Client: This site mixes exposed aromatic and aliphatic side chains with acidic groups and open stretches of backbone. How does a binder cover the greasy parts without stranding polar groups away from water? The target is a phage gp6-like head-tail connector protein from the TACK group, and the binder is a helical minibinder of 76 residues.

Target sequence: MGNYVSVEEVKSHSKITYEDLGYATEAEYDSFLNGLTVQVEAIVDDYCGVPSGFFKAGGLTFTELCDYDEEFIALSHYPILEVLSVAVNTASYGEAEVWVTLDSTDYILYPDEGLIKLVGGEKPTIKEKSVKATYKAGYVAVPEAIKFACIQLCSNYLHAVLQRKVSPLVRIDEFAVKLVIPEVFTPELKEMLLPYTRQGVSVG

Starting binder: SVLPDRVREFLARYFEKPSEDDLVYIVRVMFKRAREANGIDSPEETFRLYQNVIDALRAQGLDDFANIVILAYLQQ

This is the structural model for those sequences.
């Protein structure tokens, strides 16, 4: 079952019934659609350059060791929904690590930019891998552009199956979707998804 | 490109707030991430990346924001 879209949303948008595809029961169609939504969502995640399930409501929890640079910590995933903890290593090089958890008043969060500035409390003595952050990043609700892209791709797959009269696959993988849909991401979908592409941000 | 819009939105939110040094630092991080994501390594490509954002800000009459981006370039 997918994280971003429901089987019911796919049915409502595509207007394709289990009978249209030759399924004996709606339960069999639902099983097929669950597989399809999982694969389509993975394709959208990969296109955007984000971890699996990054767009799900409430985001994902990450723990990472970060460098300390000019009082800043750059987090790998953003926007930030919630900082759960920030700890700093006060040990010197060659000494056993001493992790001190900071109070929330000891730092300033720049959530959209994925940065934390340390403004109080203990500070790291070394720069490399001296801050441990646990945080939630992503979105409170699945972005509408992400839902639309997933629903549209599922619908495109279903219509291609109908037009070609190809039997639905029991196991659907990323390659099956890419083979069935000639242009997975149209220019229109690419433009819609652009604000959500991460490490592949276009600069041209 | 989303970089000019993201820089403008960040600066619009924070411009008359705390340290100019902090604004410059965060803008440098935005450009570093964009460079890494797009394989931009050469000094000439880096200059053009900054220039495109500076030009976009100036076209919108946002010269004060463009000045922050100039400072970020000079410190990168």
């Amino acid at each position: 079952m997918g994280n971003y879209v429901s089987v019911e949303e796919v049915k409502s948008h595509s207007k394709i019934t289990y009978e249209d595809l030759g399924y004996a029961t709606e339960a069999e169609y639902d099983s097929f659609l669950n597989g399809l939504t999982v694969q389509v969502e993975a394709i959208v995640d990969d296109y955007c350059g984000v971890p699996s399930g990054f767009f799900k409501a409430g985001g994902l929890t990450f723990t990472e060791l970060c460098d300390y640079d000019e009082e800043f910590i750059a987090l790998s995933h953003y926007p930030i929904l919630e900082v759960l903890s920030v700890a700093v290593n006060t040990a010197s090089y060659g000494e056993a690590e001493v992790w001190v958890t900071l109070d929330s008043t000891d730092y300033i969060l720049y959530p959209d930019e994925g940065l934390i500035k340390l403004v109080g409390g203990e500070k790291p003595t070394i720069k490399e891998k001296s801050v441990k952050a646990t945080y939630k990043a992503g979105y409170v609700a699945v972005p509408e552009a992400i839902k639309f892209a997933c629903i549209q791709l599922c619908s495109n797959y279903l219509h291609a199956v109908l037009q070609r009269k190809v039997s639905p696959l029991v196991r659907i993988d990323e390659f099956a979707v890419k083979l069935v849909i000639p242009e997975v991401f149209t220019p229109e979908l690419k433009e819609m998804l652009l604000p959500y592409t991460r490490q592949g941000v276009s600069v041209g | 490109s989303v970089l000019p819009d993201r820089v403008r939105e960040f600066l619009a939110r924070y411009f008359e707030k705390p340290s100019e040094d902090d604004l410059v630092y965060i803008v440098r991080v935005m450009f570093k991430r964009a460079r890494e994501a797009n394989g931009i390594d050469s000094p000439e490509e880096t200059f053009r990346l900054y220039q495109n954002v500076i030009d976009a800000l100036r076209a919108q009459g946002l010269d004060d924001f463009a000045n922050i981006v100039i400072l970020a370039y000079l410190q990168q």

Consultant: None of these binders has been made or assayed, so every structure and binding effect here is a prediction. At the start, binder helix 2 lies across target F72, Y110 and L115, while helix 1 reaches target Y110, D112, E113, L194 and P195. Each design is compared with the baseline, meaning the best binder up to that point.

Client: What does N to D at position 67 of the binder do?

Consultant: Predicted affinity is far lower. N67 sits in helix 4 without a lasting target contact, yet with D67 the binder has no reliable placement. The added negative charge may disturb the binder itself, but the contacts do not explain the loss.

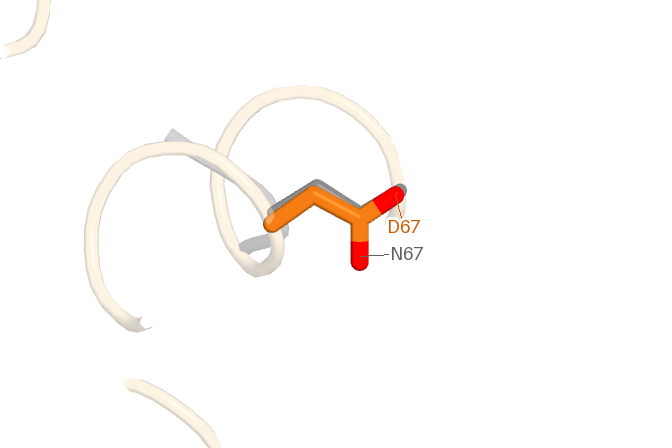
N to D at position 67, with the old side chain gray and the new one orange; target residues, blue in close-ups, are too distant to appear here. The close-ups each come from a single predicted structure, whose polar contacts are dashed; the description keeps to bonds found in a majority of the models.

Client: And L to E at position 71, in the same helix?

Consultant: Computed binding goes down, so L71 stays. Neither side chain keeps in touch with the target. Elsewhere, binder R13 gains a salt bridge to target E113 and binder P18 settles against target Y110, so added contacts alone do not make a better design. The cost may lie in the binder's own packing.

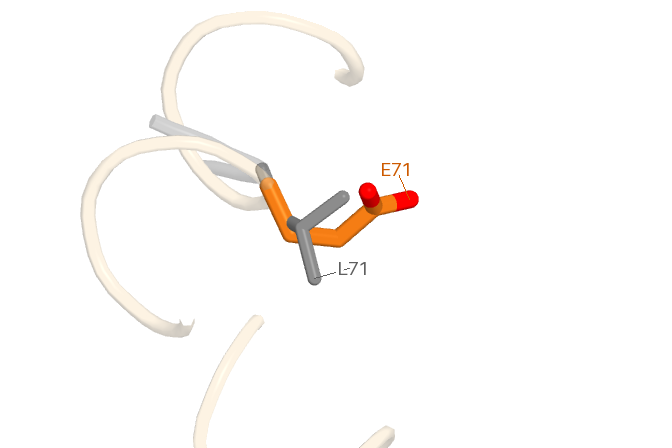
L to E at position 71, with no target residue near enough to draw.

Client: How does R to K at position 33 fare?

Consultant: It gives a much lower predicted affinity. From helix 2, R33 hydrogen-bonds to the backbone of target L75 and E113 and rests against target Y78. Lysine retains only the bond to E113. Since the charge is unchanged, the likely loss is arginine's broad, flat guanidinium group, which can bridge separate backbone carbonyls.

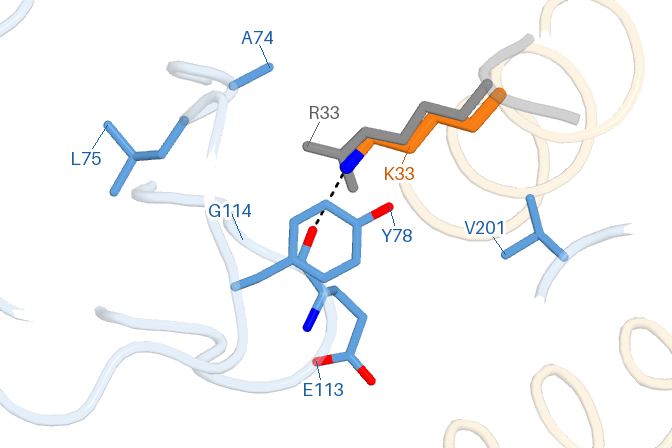
R to K at position 33, with target A74, L75, Y78, E113, G114 and V201.

Client: What about R to N at position 13?

Consultant: Computed binding goes down steeply. R13, in helix 1, forms a salt bridge with target D112, whereas the N13 design finds no convincing way to dock. Asparagine is neutral and shorter, so it probably lacks both the charge and the reach for that carboxylate.

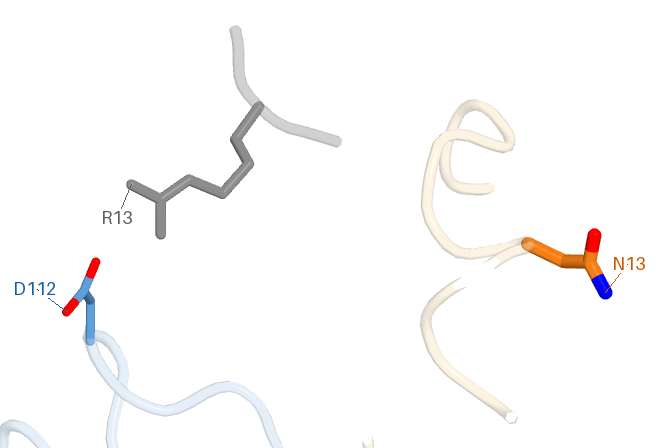
R to N at position 13, with target D112.

Client: What follows from A to S at position 34?

Consultant: A far lower predicted affinity. A34 is in helix 2 and has no persistent target contact, but with serine the binder's position becomes uncertain. Serine is more polar and favors helices less, which might unsettle the segment carrying R33, though the contacts give no direct explanation.

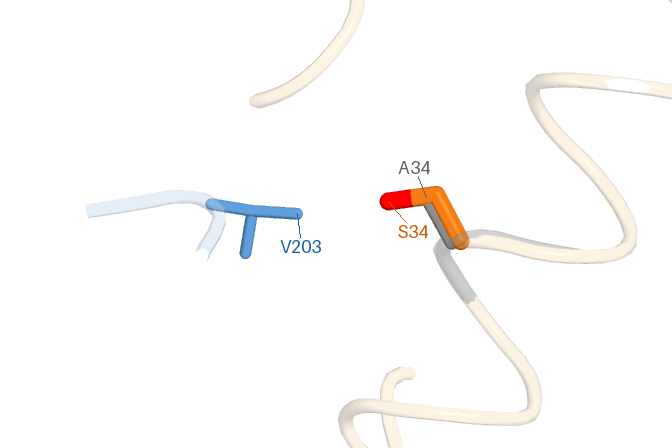
A to S at position 34, with target V203.

Client: Back at R33, what does R to Q at position 33 give?

Consultant: Computed binding goes sharply down. Arginine's links to target L75, E113 and Y78 give way to a complex with no dependable arrangement. Glutamine can donate hydrogen bonds but is shorter and uncharged. Taken with lysine, it suggests that this spot needs arginine's combination of length, shape and charge.

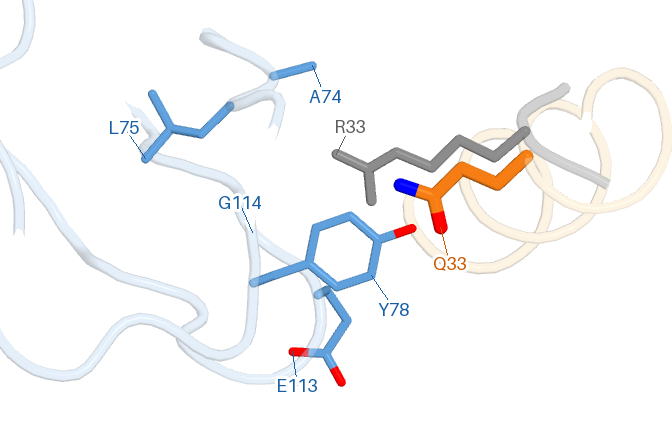
R to Q at position 33, with target A74, L75, Y78, E113 and G114.

Client: And I to D at position 26?

Consultant: Predicted affinity is much lower. I26, in helix 2, nestles among target F72, Y110, E113 and L115, and the D26 design cannot be placed with confidence. Burying a carboxylate in that largely nonpolar patch, beside acidic E113, would probably bring both a desolvation cost and repulsion.

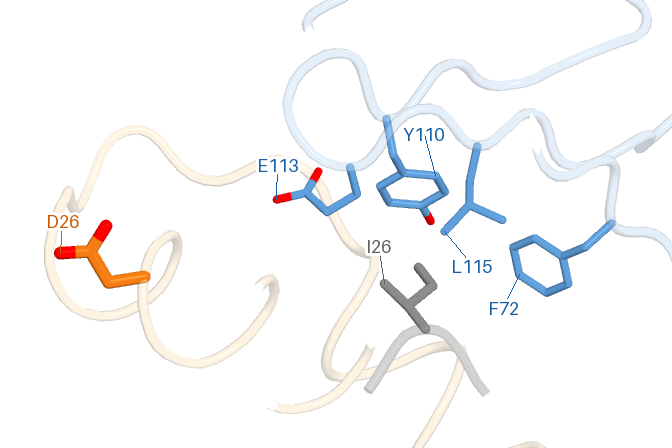
I to D at position 26, with target F72, Y110, E113 and L115.

Client: What happens next door, with V to I at position 27?

Consultant: Predicted affinity is higher, and this design becomes the baseline. Neither valine nor isoleucine at this helix 2 position makes steady contact with the target, so the gain appears indirect. The extra carbon may improve packing within the binder and support the helix that presents I26 and R33.

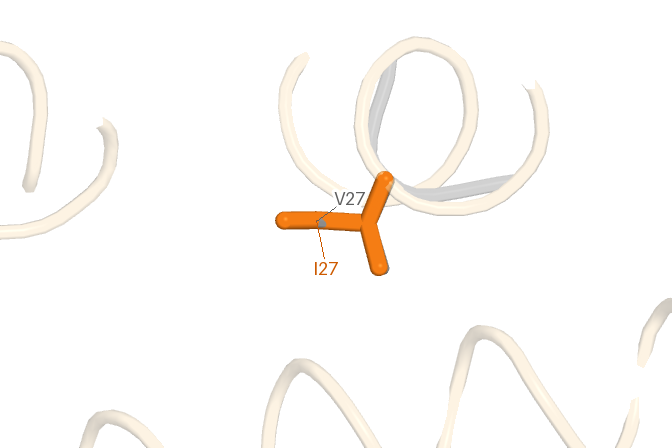
V to I at position 27, with no target residue near enough to draw.

Client: With I27 in place, what does R to K at position 13 do?

Consultant: Computed binding goes down by a wide margin. The salt bridge to target D112 disappears, K13 finds no regular partner, and the binder shifts on the target. As neither lysine nor asparagine stands in for R13, the guanidinium's geometry against a carboxylate seems to matter beyond charge alone.

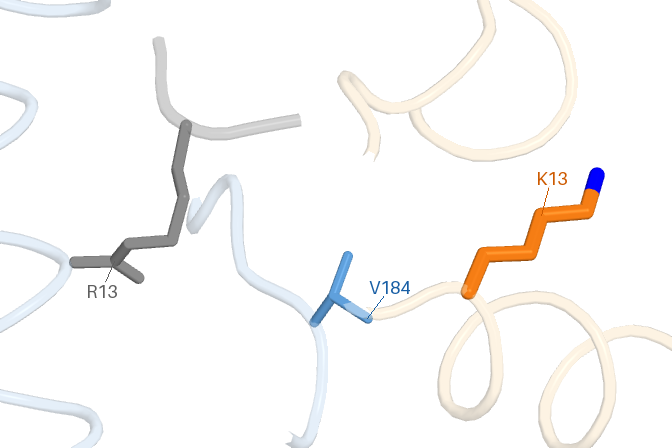
R to K at position 13, with target V184.

Client: How about Y to K at position 14?

Consultant: That substitution leaves predicted affinity far lower. Y14, in helix 1, lies against target Y110, and with lysine no trustworthy complex emerges. A flexible, charged chain is probably a poor replacement for an aromatic surface, even with target acids nearby.

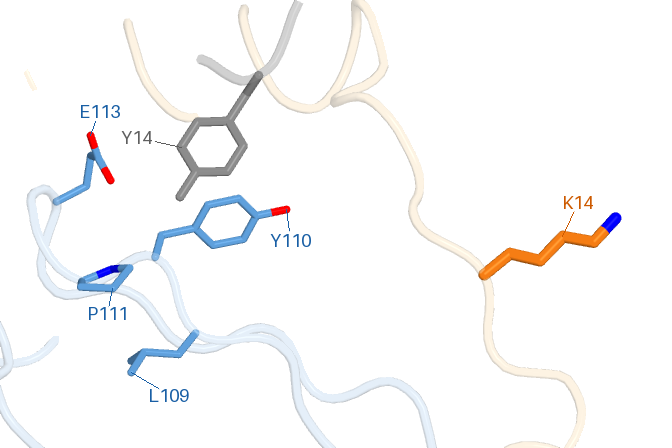
Y to K at position 14, with target L109, Y110, P111 and E113.

Client: And N to G at position 38?

Consultant: Computed binding goes down heavily. In the baseline, N38 of helix 2 touches target V201 and hydrogen-bonds to its backbone. The G38 design has no well-defined docking. Glycine both removes the side chain and loosens the backbone, and either effect could be responsible.

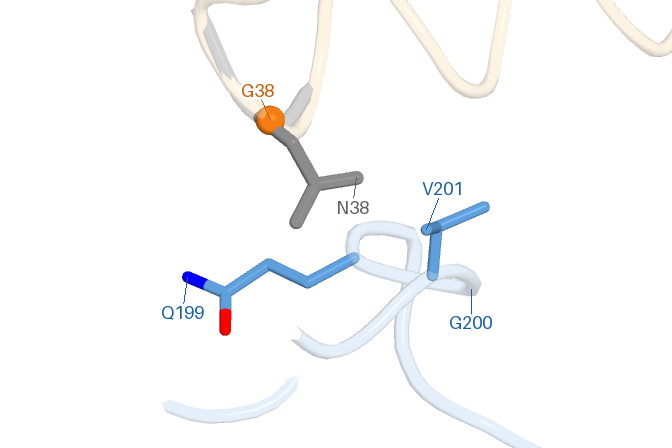
N to G at position 38, with target Q199, G200 and V201.

Client: What comes of I to Y at position 26?

Consultant: Much lower predicted affinity. Isoleucine fits against target F72, Y110, E113 and L115, while tyrosine leaves the binding mode in doubt. Its ring may be too bulky, or its hydroxyl awkward to bury. Together with aspartate, it points to a need for a compact, nonpolar side chain.

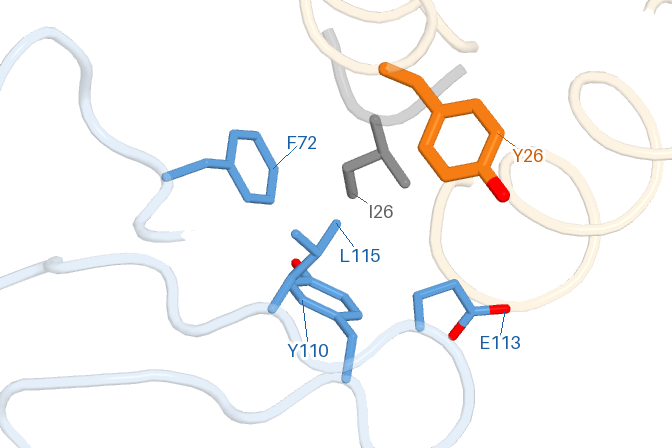
I to Y at position 26, with target F72, Y110, E113 and L115.

Client: What about P to N at position 18?

Consultant: Computed binding goes up, and N18 joins I27 in the baseline. P18, in a binder loop, only grazes target Y110. Asparagine lies against that tyrosine and hydrogen-bonds to it, which proline's side chain cannot do. Binder Y25 also gains contact with target L115. The new bond plausibly helps, as may freeing the loop from proline's ring.

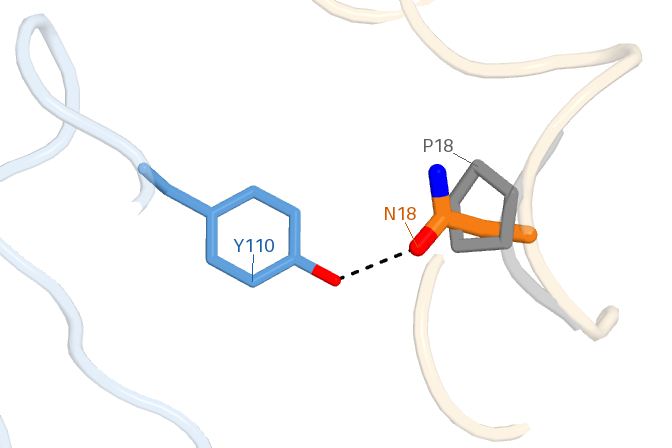
P to N at position 18, with target Y110.

Client: How does N to D at position 52 compare?

Consultant: Predicted affinity is about the same, and the baseline keeps N52. Neither residue at this helix 3 position engages the target consistently, so the added charge probably lies too far away to matter.

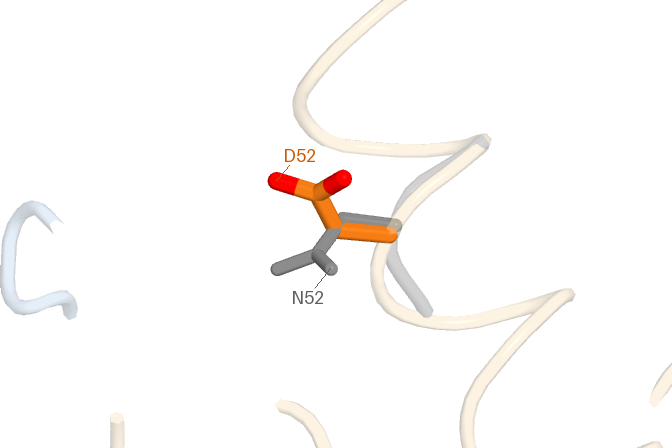
N to D at position 52, with no target residue near enough to draw.

Client: And E to G at position 45?

Consultant: Computed binding is essentially unchanged, and the substitution is not kept. This position, also in helix 3, has no sustained target contact before or after. It apparently tolerates both the lost charge and the added flexibility.

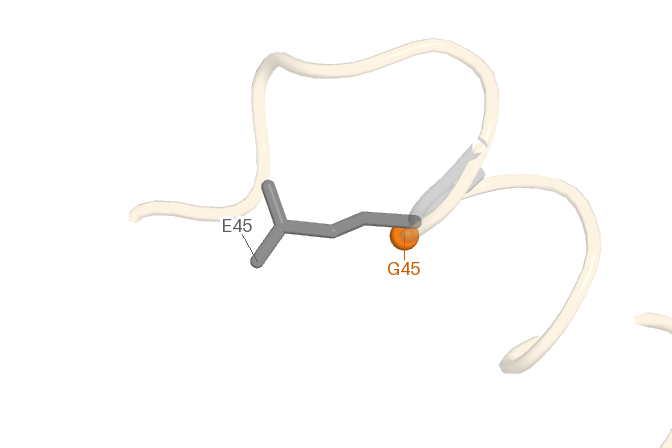
E to G at position 45, with no target residue near enough to draw.

Client: Which design is best overall?

Consultant: The one carrying V to I at position 27 and P to N at position 18. Its predicted affinity is far higher than the starting binder's, and its interface is modelled with confidence.

Final binder: SVLPDRVREFLARYFEKNSEDDLVYIIRVMFKRAREANGIDSPEETFRLYQNVIDALRAQGLDDFANIVILAYLQQ

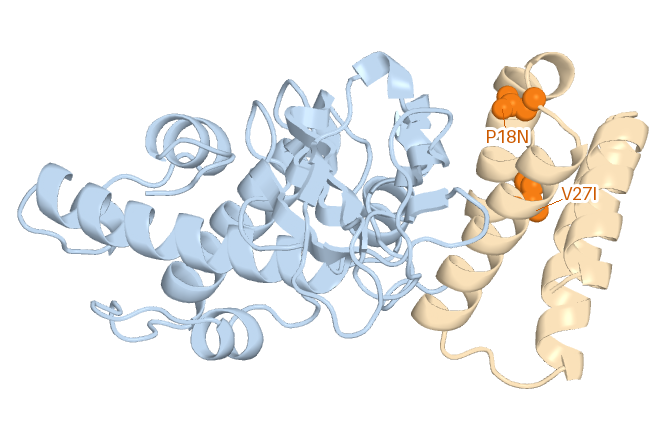
The whole final complex, with the target pale blue, the binder pale orange and the substituted side chains N18 and I27 as orange spheres.

Client: So what does this target want from a binder?

Consultant: The predictions favor a compact hydrophobic center with well-placed polar groups around it. Binder I26 fills the patch around target F72, Y110 and L115, while aromatic Y14 and the amide of N18 meet target Y110. Arginine is favored at binder position 13, which pairs with target D112 and E113 in the final design, and at position 33, which bonds to the backbone of target L75, E113 and G114.

Binder D22 also pairs with target K117, binder Y25 bonds to target D69, and binder V2, F10 and V29 add packing, though no substitution probes these positions. In supporting roles, the predictions favor isoleucine at 27, alanine at 34 and asparagine at 38, even though none has a steady contact in the final interface.

They argue against lysine or a neutral amide in place of R13 or R33, an acid or a large ring at 26, lysine at 14, serine at 34 and glycine at 38. They also disfavor acids at 67 and 71, so a position away from the target is not automatically free to change.